The target was a TIGR02444 family protein.

Target sequence: MSQHARLPLTLDQLWQFSLQYYSAREIKEACLHLQNHFHGNVNLLLMLKWLDEAKLTFAPQDWSKITQSLGNIESLLRDYRELRRKLKVHVSDSLYKETLHFELQLEKQQQTALVNCINSLTLTDCEHPHLVEQYCLQLGAERLVRIFIQPVSSQSHNL

Starting minibinder sequence: QIPEIPFFFFDDYFENLKKLMKFLIKLLEELAGQFENNPDSEEVYYEIDKFIRKLEKKLAERKKKKKKQ

Predicted complex (target, then binder):
Amino acid sequence: MSQHARLPLTLDQLWQFSLQYYSAREIKEACLHLQNHFHGNVNLLLMLKWLDEAKLTFAPQDWSKITQSLGNIESLLRDYRELRRKLKVHVSDSLYKETLHFELQLEKQQQTALVNCINSLTLTDCEHPHLVEQYCLQLGAERLVRIFIQPVSSQSHNL
Amino acid sequence: QIPEIPFFFFDDYFENLKKLMKFLIKLLEELAGQFENNPDSEEVYYEIDKFIRKLEKKLAERKKKKKKQ
Repeated sequence: MSQHARLPLTLDQLWQFSLQYYSAREIKEACLHLQNHFHGNVNLLLMLKWLDEAKLTFAPQDWSKITQSLGNIESLLRDYRELRRKLKVHVSDSLYKETLHFELQLEKQQQTALVNCINSLTLTDCEHPHLVEQYCLQLGAERLVRIFIQPVSSQSHNL
Repeated sequence: QIPEIPFFFFDDYFENLKKLMKFLIKLLEELAGQFENNPDSEEVYYEIDKFIRKLEKKLAERKKKKKKQ
């Protein structure tokens, strides 16, 4: 009988973490700032925060593999969001809500790509990985670091 | 209510993404039909059509290995 292999991280785990973390107003605003002004990817940031809270890290050379995994759907999401915003003034509120719900399905697919990528890497235990900080610094978003490095337990945890 | 893409029908990432893009094309074609004969929304129709063509190109590129030959 083989010893228990490291269990894969799952999309559902990342998605549930993301819903809880992103629900905080300060986090949502910072994520949108990262996306709109620093060209960051919010799903990647959410995954990195998830790893930080789980005290897991990956080797520095794996950053390029992670960022390359975004390219499969990142342009699709960006183009879809642009289309959705153009549609807003032309469609009913009900239809607009449907476009937002479909966008969430696209977000789940991007998180699937990230989870698949991270499961292909060697993860190691690390008391203080600082992955979110590293990502922010890569983007030139130093002013957002303070917001994202706060432990999740120091925020409202009732979702 | 919320249209759900059946997540359990996709058992690997690239097949899931391809099926998602095909479903999106079908949905957008249906949506574009609502604007097709309205001159006040002609720009919206063209933006939807342009996006559909982007999706079709991405699907074709995933199937092909051939470059410039």

All structures and effects of sequence changes described here were predicted by computation, not measured.

Round 1 made L17S, L20A and L24F in the first helix of the starting design, which served as the template until something bettered it. L17 had touched target N72 and I73, L20 target F102, L106 and Q109, and L24 target Y80 and F102. The combination was a predicted loss for binding, and the variant could not be placed reliably on the target. Shrinking two leucines while enlarging a third may have spoiled the fit of this hydrophobic face, but no single replacement could be blamed.

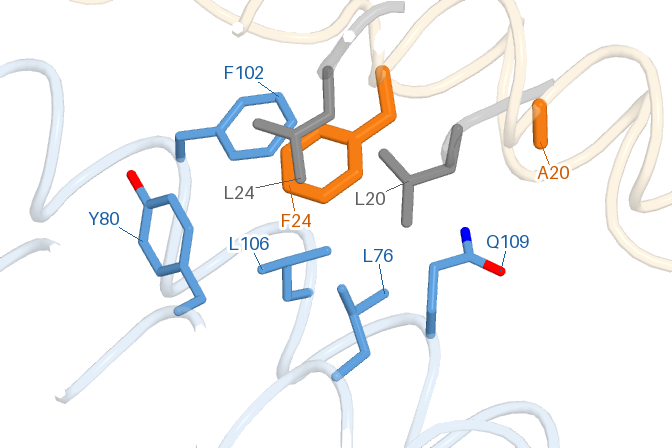
L24F and L20A overlaid on the template's pose near target Y80, F102 and L106, with old side chains gray, new ones orange and target residues blue. Throughout, dashed lines are the polar contacts of just the one model drawn; the discussion ignores those that don't recur across predictions.

Round 2 tried Y13M in the first helix, where the tyrosine had rested against target N72, T112 and A113. Modelled binding deteriorated, and no dependable pose emerged. A flexible methionine probably could not cover this patch as a broad, rigid ring did.

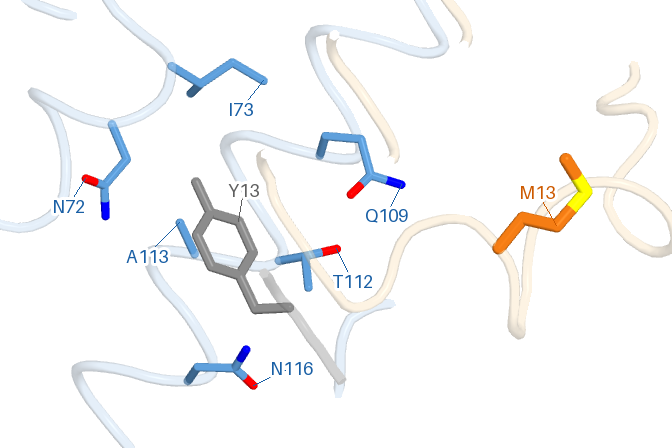
Y13M overlaid on the template's pose near target N72, T112 and A113.

Round 3 introduced L17H, changing the leucine that met target N72 and I73. Predicted engagement of the target waned, and the binder's position was uncertain. Histidine is polar and flat, and was likely a poorer partner for the aliphatic side chain of I73.

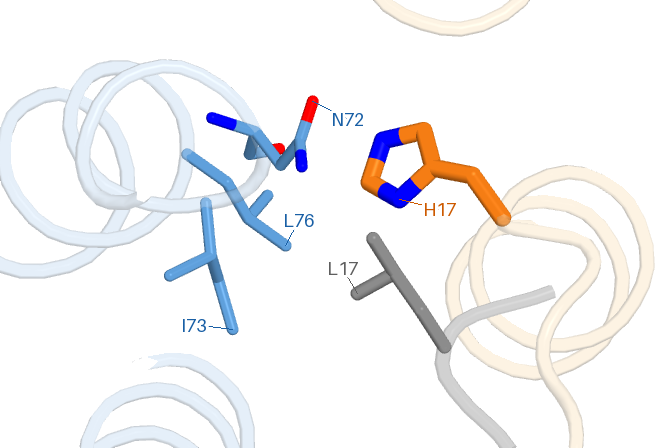
L17H overlaid on the template's pose near target N72, I73 and L76.

Round 4 made P6E in the binder's N-terminal loop, where the proline had no lasting contact with the target. The replacement was a non-event for predicted binding and was not kept. The model did not settle on a pose, so nothing could be said about the glutamate's contacts.

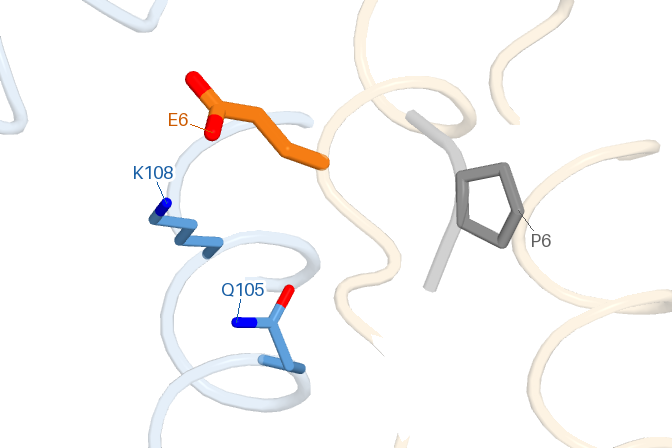
P6E overlaid on the template's pose near target Q105 and K108.

Round 5 tested E4H at another loop position without a regular partner on the target. Computed binding persisted about unchanged, and the starting design remained the template. The placement was again unreliable, though the result suggested that little depended on this negative charge.

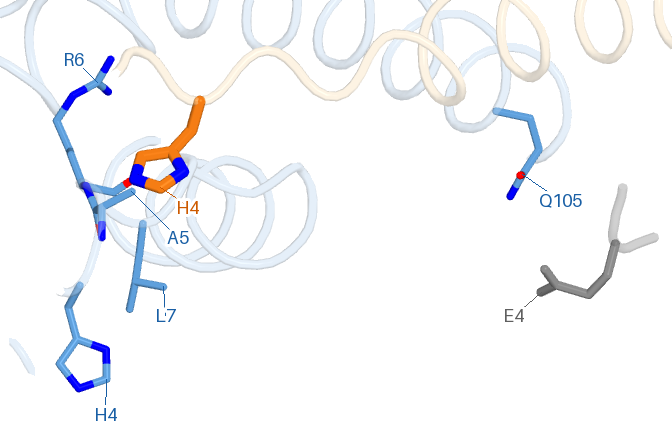
E4H overlaid on the template's pose near target R6, L7 and Q105.

Round 6 combined Y13L, F23V and V44R. Y13 had covered target N72, T112 and A113, F23 had touched target F102, and V44, in the second helix, had met target H90. Engagement was predicted to weaken, and the variant had no well-defined pose. Losing the ring at position 13 fitted the Y13M result, but the other replacements, including a long charged side chain in place of a compact valine, could also have contributed.

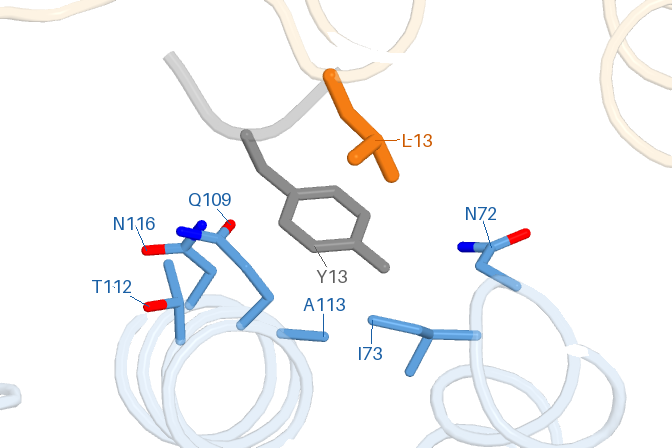
Y13L overlaid on the template's pose near target N72, T112 and A113.

Round 7 made L27F in the first helix, where the leucine had touched target F102. This was a large predicted gain for binding, and the variant became the template. F27 kept the contact with F102 and also reached target E98 and T99. The binder shifted, bringing its L20 against target Q105, L31 against target L87 and K54 against target L76. In exchange, binder I5 left target F102, L20 left target Q109, and E47 no longer nestled against target K86. The larger ring probably filled space along the target helix that leucine had left open, seating the whole binder better.

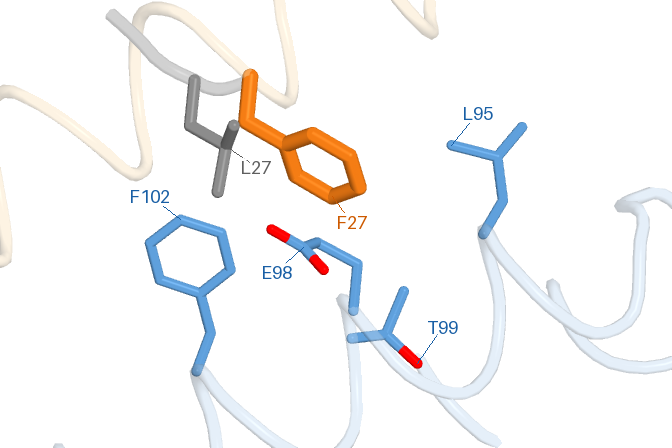
L27F beside target L95, E98, T99 and F102.

Round 8 brought together L17H, L20W and Q34F. In the new template, L17 lay against target I73 and Q109, L20 lay against target F102, Q105 and L106, and Q34 only grazed target L95. Modelled binding deteriorated sharply, with no trustworthy pose. L17H had already been unfavorable alone, and tryptophan may have been too bulky for position 20, but the effects could not be separated.

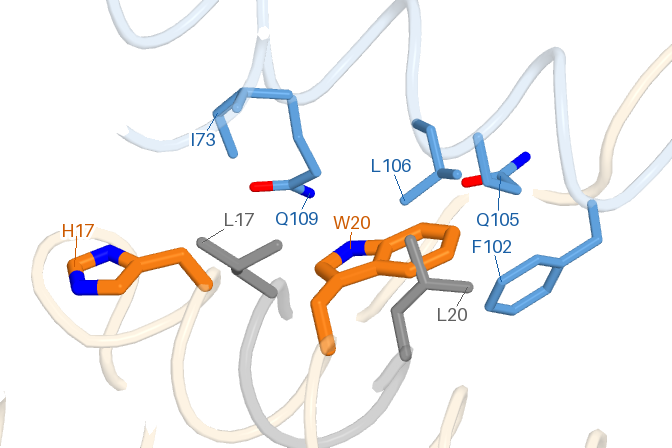
L20W and L17H near target I73, F102, Q105, L106 and Q109.

Round 9 made F8W, L20V and K54R. F8, in the loop, had no persistent target contact, and L20 touched target F102, Q105 and L106. K54, in the second helix, leaned on target L76 and formed a salt bridge with target D79. Predicted engagement stayed about level, and the template was retained. In a shifted pose, W8 still had no partner, V20 traded target F102 for Q109, and R54 kept the salt bridge without the L76 contact. The backbone of binder L17 gained a hydrogen bond to target Q109. Preserving an aliphatic side chain at 20 and a positive charge at 54 was probably why the set was tolerated.

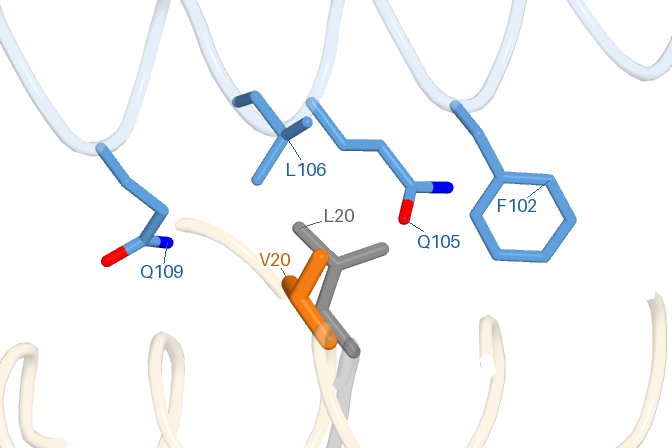
L20V beside target F102, Q105, L106 and Q109.

Round 10 tried F7N, L20N and K54I. F7 had brushed target K108, L20 had sat against target F102, Q105 and L106, and K54 had touched target L76 while pairing with D79. The set was a large predicted loss for binding, and the variant could not be positioned with confidence. Asparagine put a polar amide at a largely hydrophobic site, and isoleucine could not form the salt bridge. Either could have accounted for the drop, as could the loss of the loop's F7 ring.

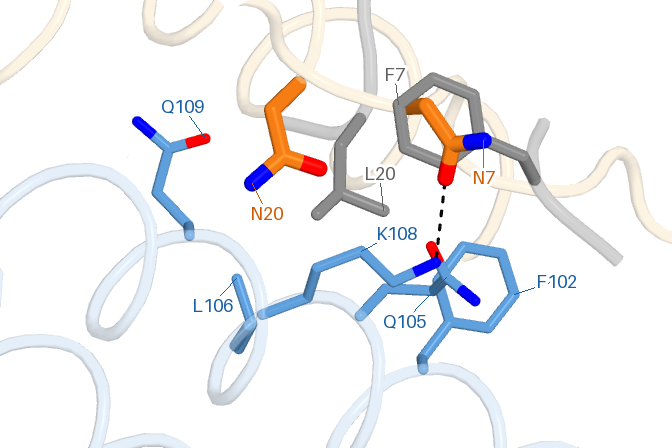
L20N and F7N near target F102, Q105, L106, K108 and Q109.

Round 11 combined I2K, F23A and S41K. I2 had no stable target contact in this template, F23 touched target F102, and S41, in the loop between the helices, only skimmed target H90. Computed binding improved, and this variant became the template. The binder repositioned, with K41 forming a hydrogen bond to target H90 and A23 still touching target F102, while K2 had no regular partner. Lysine's longer reach may have helped, and alanine may have eased crowding around F102 now that binder F27 lay there too. None of the replacements was tested alone.

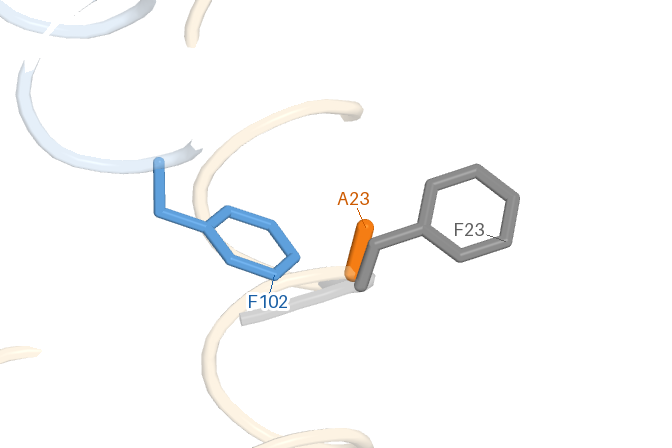
F23A beside target F102.

Round 12 made F35M at the end of the first helix, where the phenylalanine had covered target H90 and V91. Predicted engagement waned. M35 kept V91 but lost H90, and the binder moved. Its L17, Q34 and D40 picked up target N72, L95 and H90, respectively, while its Y13, L17 and L20 lost target T112, Q109 and F102. The ring had probably steadied this end of the helix against the histidine in a way that methionine could not.

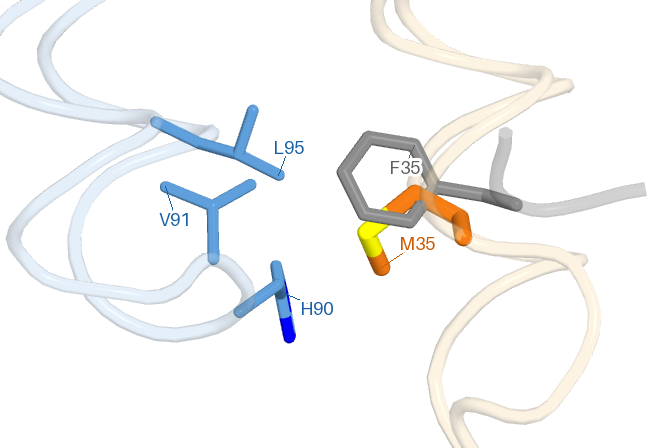
F35M near target H90, V91 and L95, with the old binder overlaid on the new pose.

Round 13 tested E47M in the second helix, where the glutamate had formed a salt bridge with target K86. Binding was predicted to deteriorate. M47 still lay against K86, but had no charge to pair with it. Nearby, binder D40 touched and hydrogen-bonded to target H90, while binder K41 lost its bond to that residue. Nonpolar contact with the lysine was apparently a poor substitute for the ion pair.

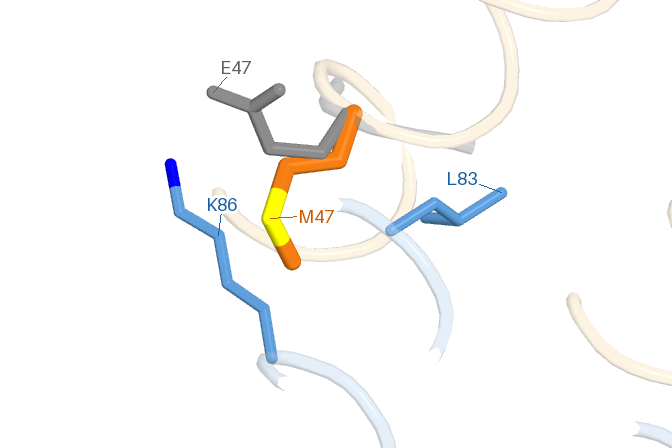
E47M beside target L83 and K86.

Round 14 introduced F9A in the N-terminal loop, at a residue with no sustained target contact. Modelled engagement fell steeply. A9 had no target partner either, yet the pose changed: binder L31 exchanged target V91 for L95, and binder K54 came away from target L76. The contacts did not explain so large an effect. F9 may have supported the binder's own structure.

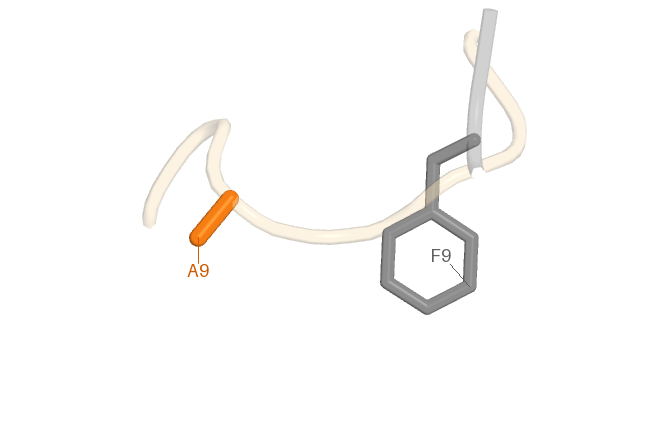
F9A with the old binder overlaid on the new pose and no target residue close enough to be drawn.

Round 15 made P3E, L31I and R62Q. P3 had no consistent target contact, L31 in the first helix rested on target L87 and V91, and R62 in the second helix grazed target N72. The set made little difference to predicted binding and was not carried forward. I31 made only light contact with target L87, V91 and L95, while E3 and Q62 had no steady partners. Binder M21 gained a contact with target L76. Isoleucine kept position 31 hydrophobic, which probably sufficed despite the looser fit.

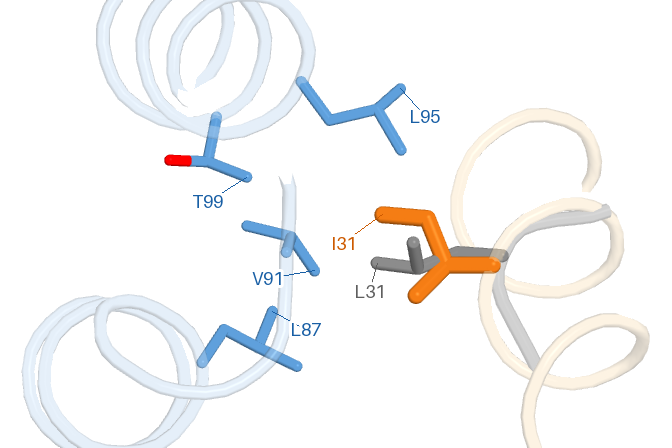
L31I beside target L87, V91, L95 and T99.

Round 16 tried L31R, changing the same leucine that rested on target L87 and V91. Computed binding deteriorated greatly. R31 held no contact with the target, and the binder shifted. Its Y13 gained target I73 but lost T112, its L20 lost target Q105, and its F27 lost target T99. The nonpolar patch probably could not accommodate a charged group, and the disturbance appeared to spread along the helix.

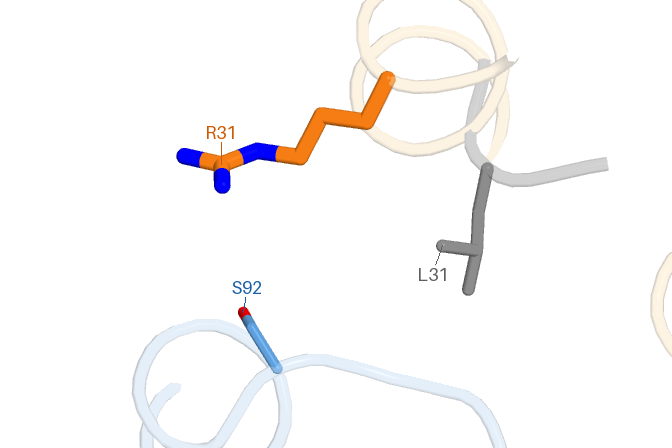
L31R near target S92, with the old binder overlaid on the new pose.

Round 17 combined Y13F, F14L and K58W. Y13 lay against target Q109, T112 and A113, F14 had no lasting target contact, and K58, in the second helix, lightly touched target N72 and L76. Predicted engagement persisted about unchanged, so the template stood. F13 kept the tyrosine's partners, L14 stayed off the interface, and W58 settled against target L76. Binder M21 reached target L106, and binder R62 formed a hydrogen bond to target N72. Taken with Y13M, this suggested that the ring at position 13 mattered more than its hydroxyl.

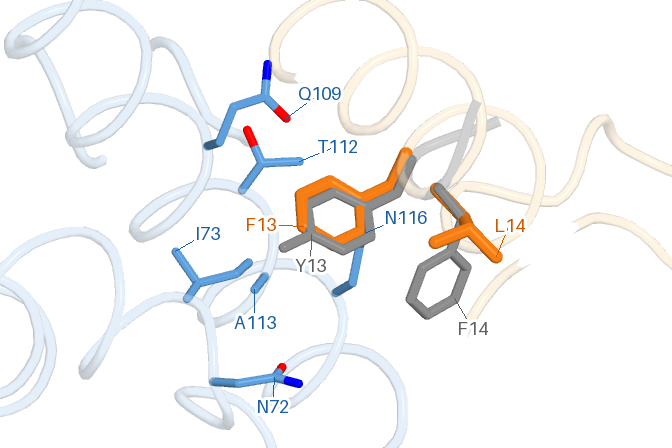
Y13F and F14L near target Q109, T112 and A113.

The best design overall was the template from round 11, carrying L27F together with I2K, F23A and S41K. Its predicted binding was far better than that of the starting design, and its interface was modelled with confidence.

Final sequence: QKPEIPFFFFDDYFENLKKLMKALIKFLEELAGQFENNPDKEEVYYEIDKFIRKLEKKLAERKKKKKKQ

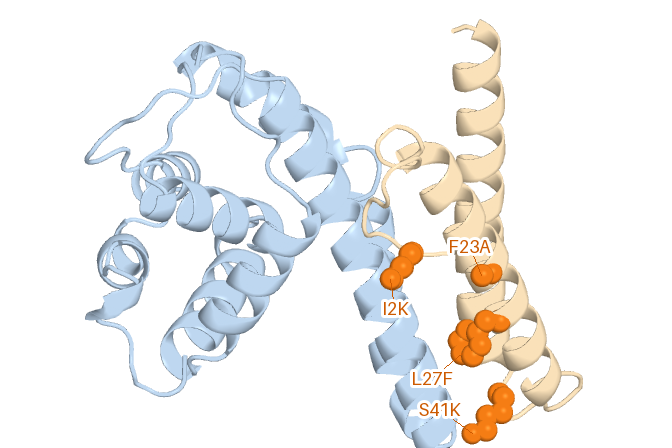
The final complex, with the target pale blue, the binder pale orange and side chains that differ from the start shown as orange spheres.

The predictions favored a binder whose first helix presented a hydrophobic face with aromatic rings at particular sites. Phenylalanine at 27, against target E98, T99 and F102, gave the clearest gain. Rings were also preferred at 13, against target Q109, T112 and A113, and at 35, against target H90 and V91. Between them, aliphatic side chains suited 17 by target I73, 20 by target F102 and L106, and 31 by target L87 and V91, while alanine was enough at 23. Binder L24 on target Y80 and F102, and L28 on target L83, completed this face.

In the second helix, binder V44, I48, F51 and L55 covered target H90, L87, L83, Y80 and L76, although none was tested alone. Around them, the models favored a negative charge at 47 for target K86. With less certainty, they favored a positive charge at 54 for target D79 and a hydrogen-bonding side chain at 41 for target H90.

The predictions argued against methionine at 13, 35 or 47, histidine at 17 and arginine at 31, and, on the evidence of combined replacements only, against a polar or very bulky residue at 20. They also favored keeping binder F9, which mattered despite having no steady contact with the target.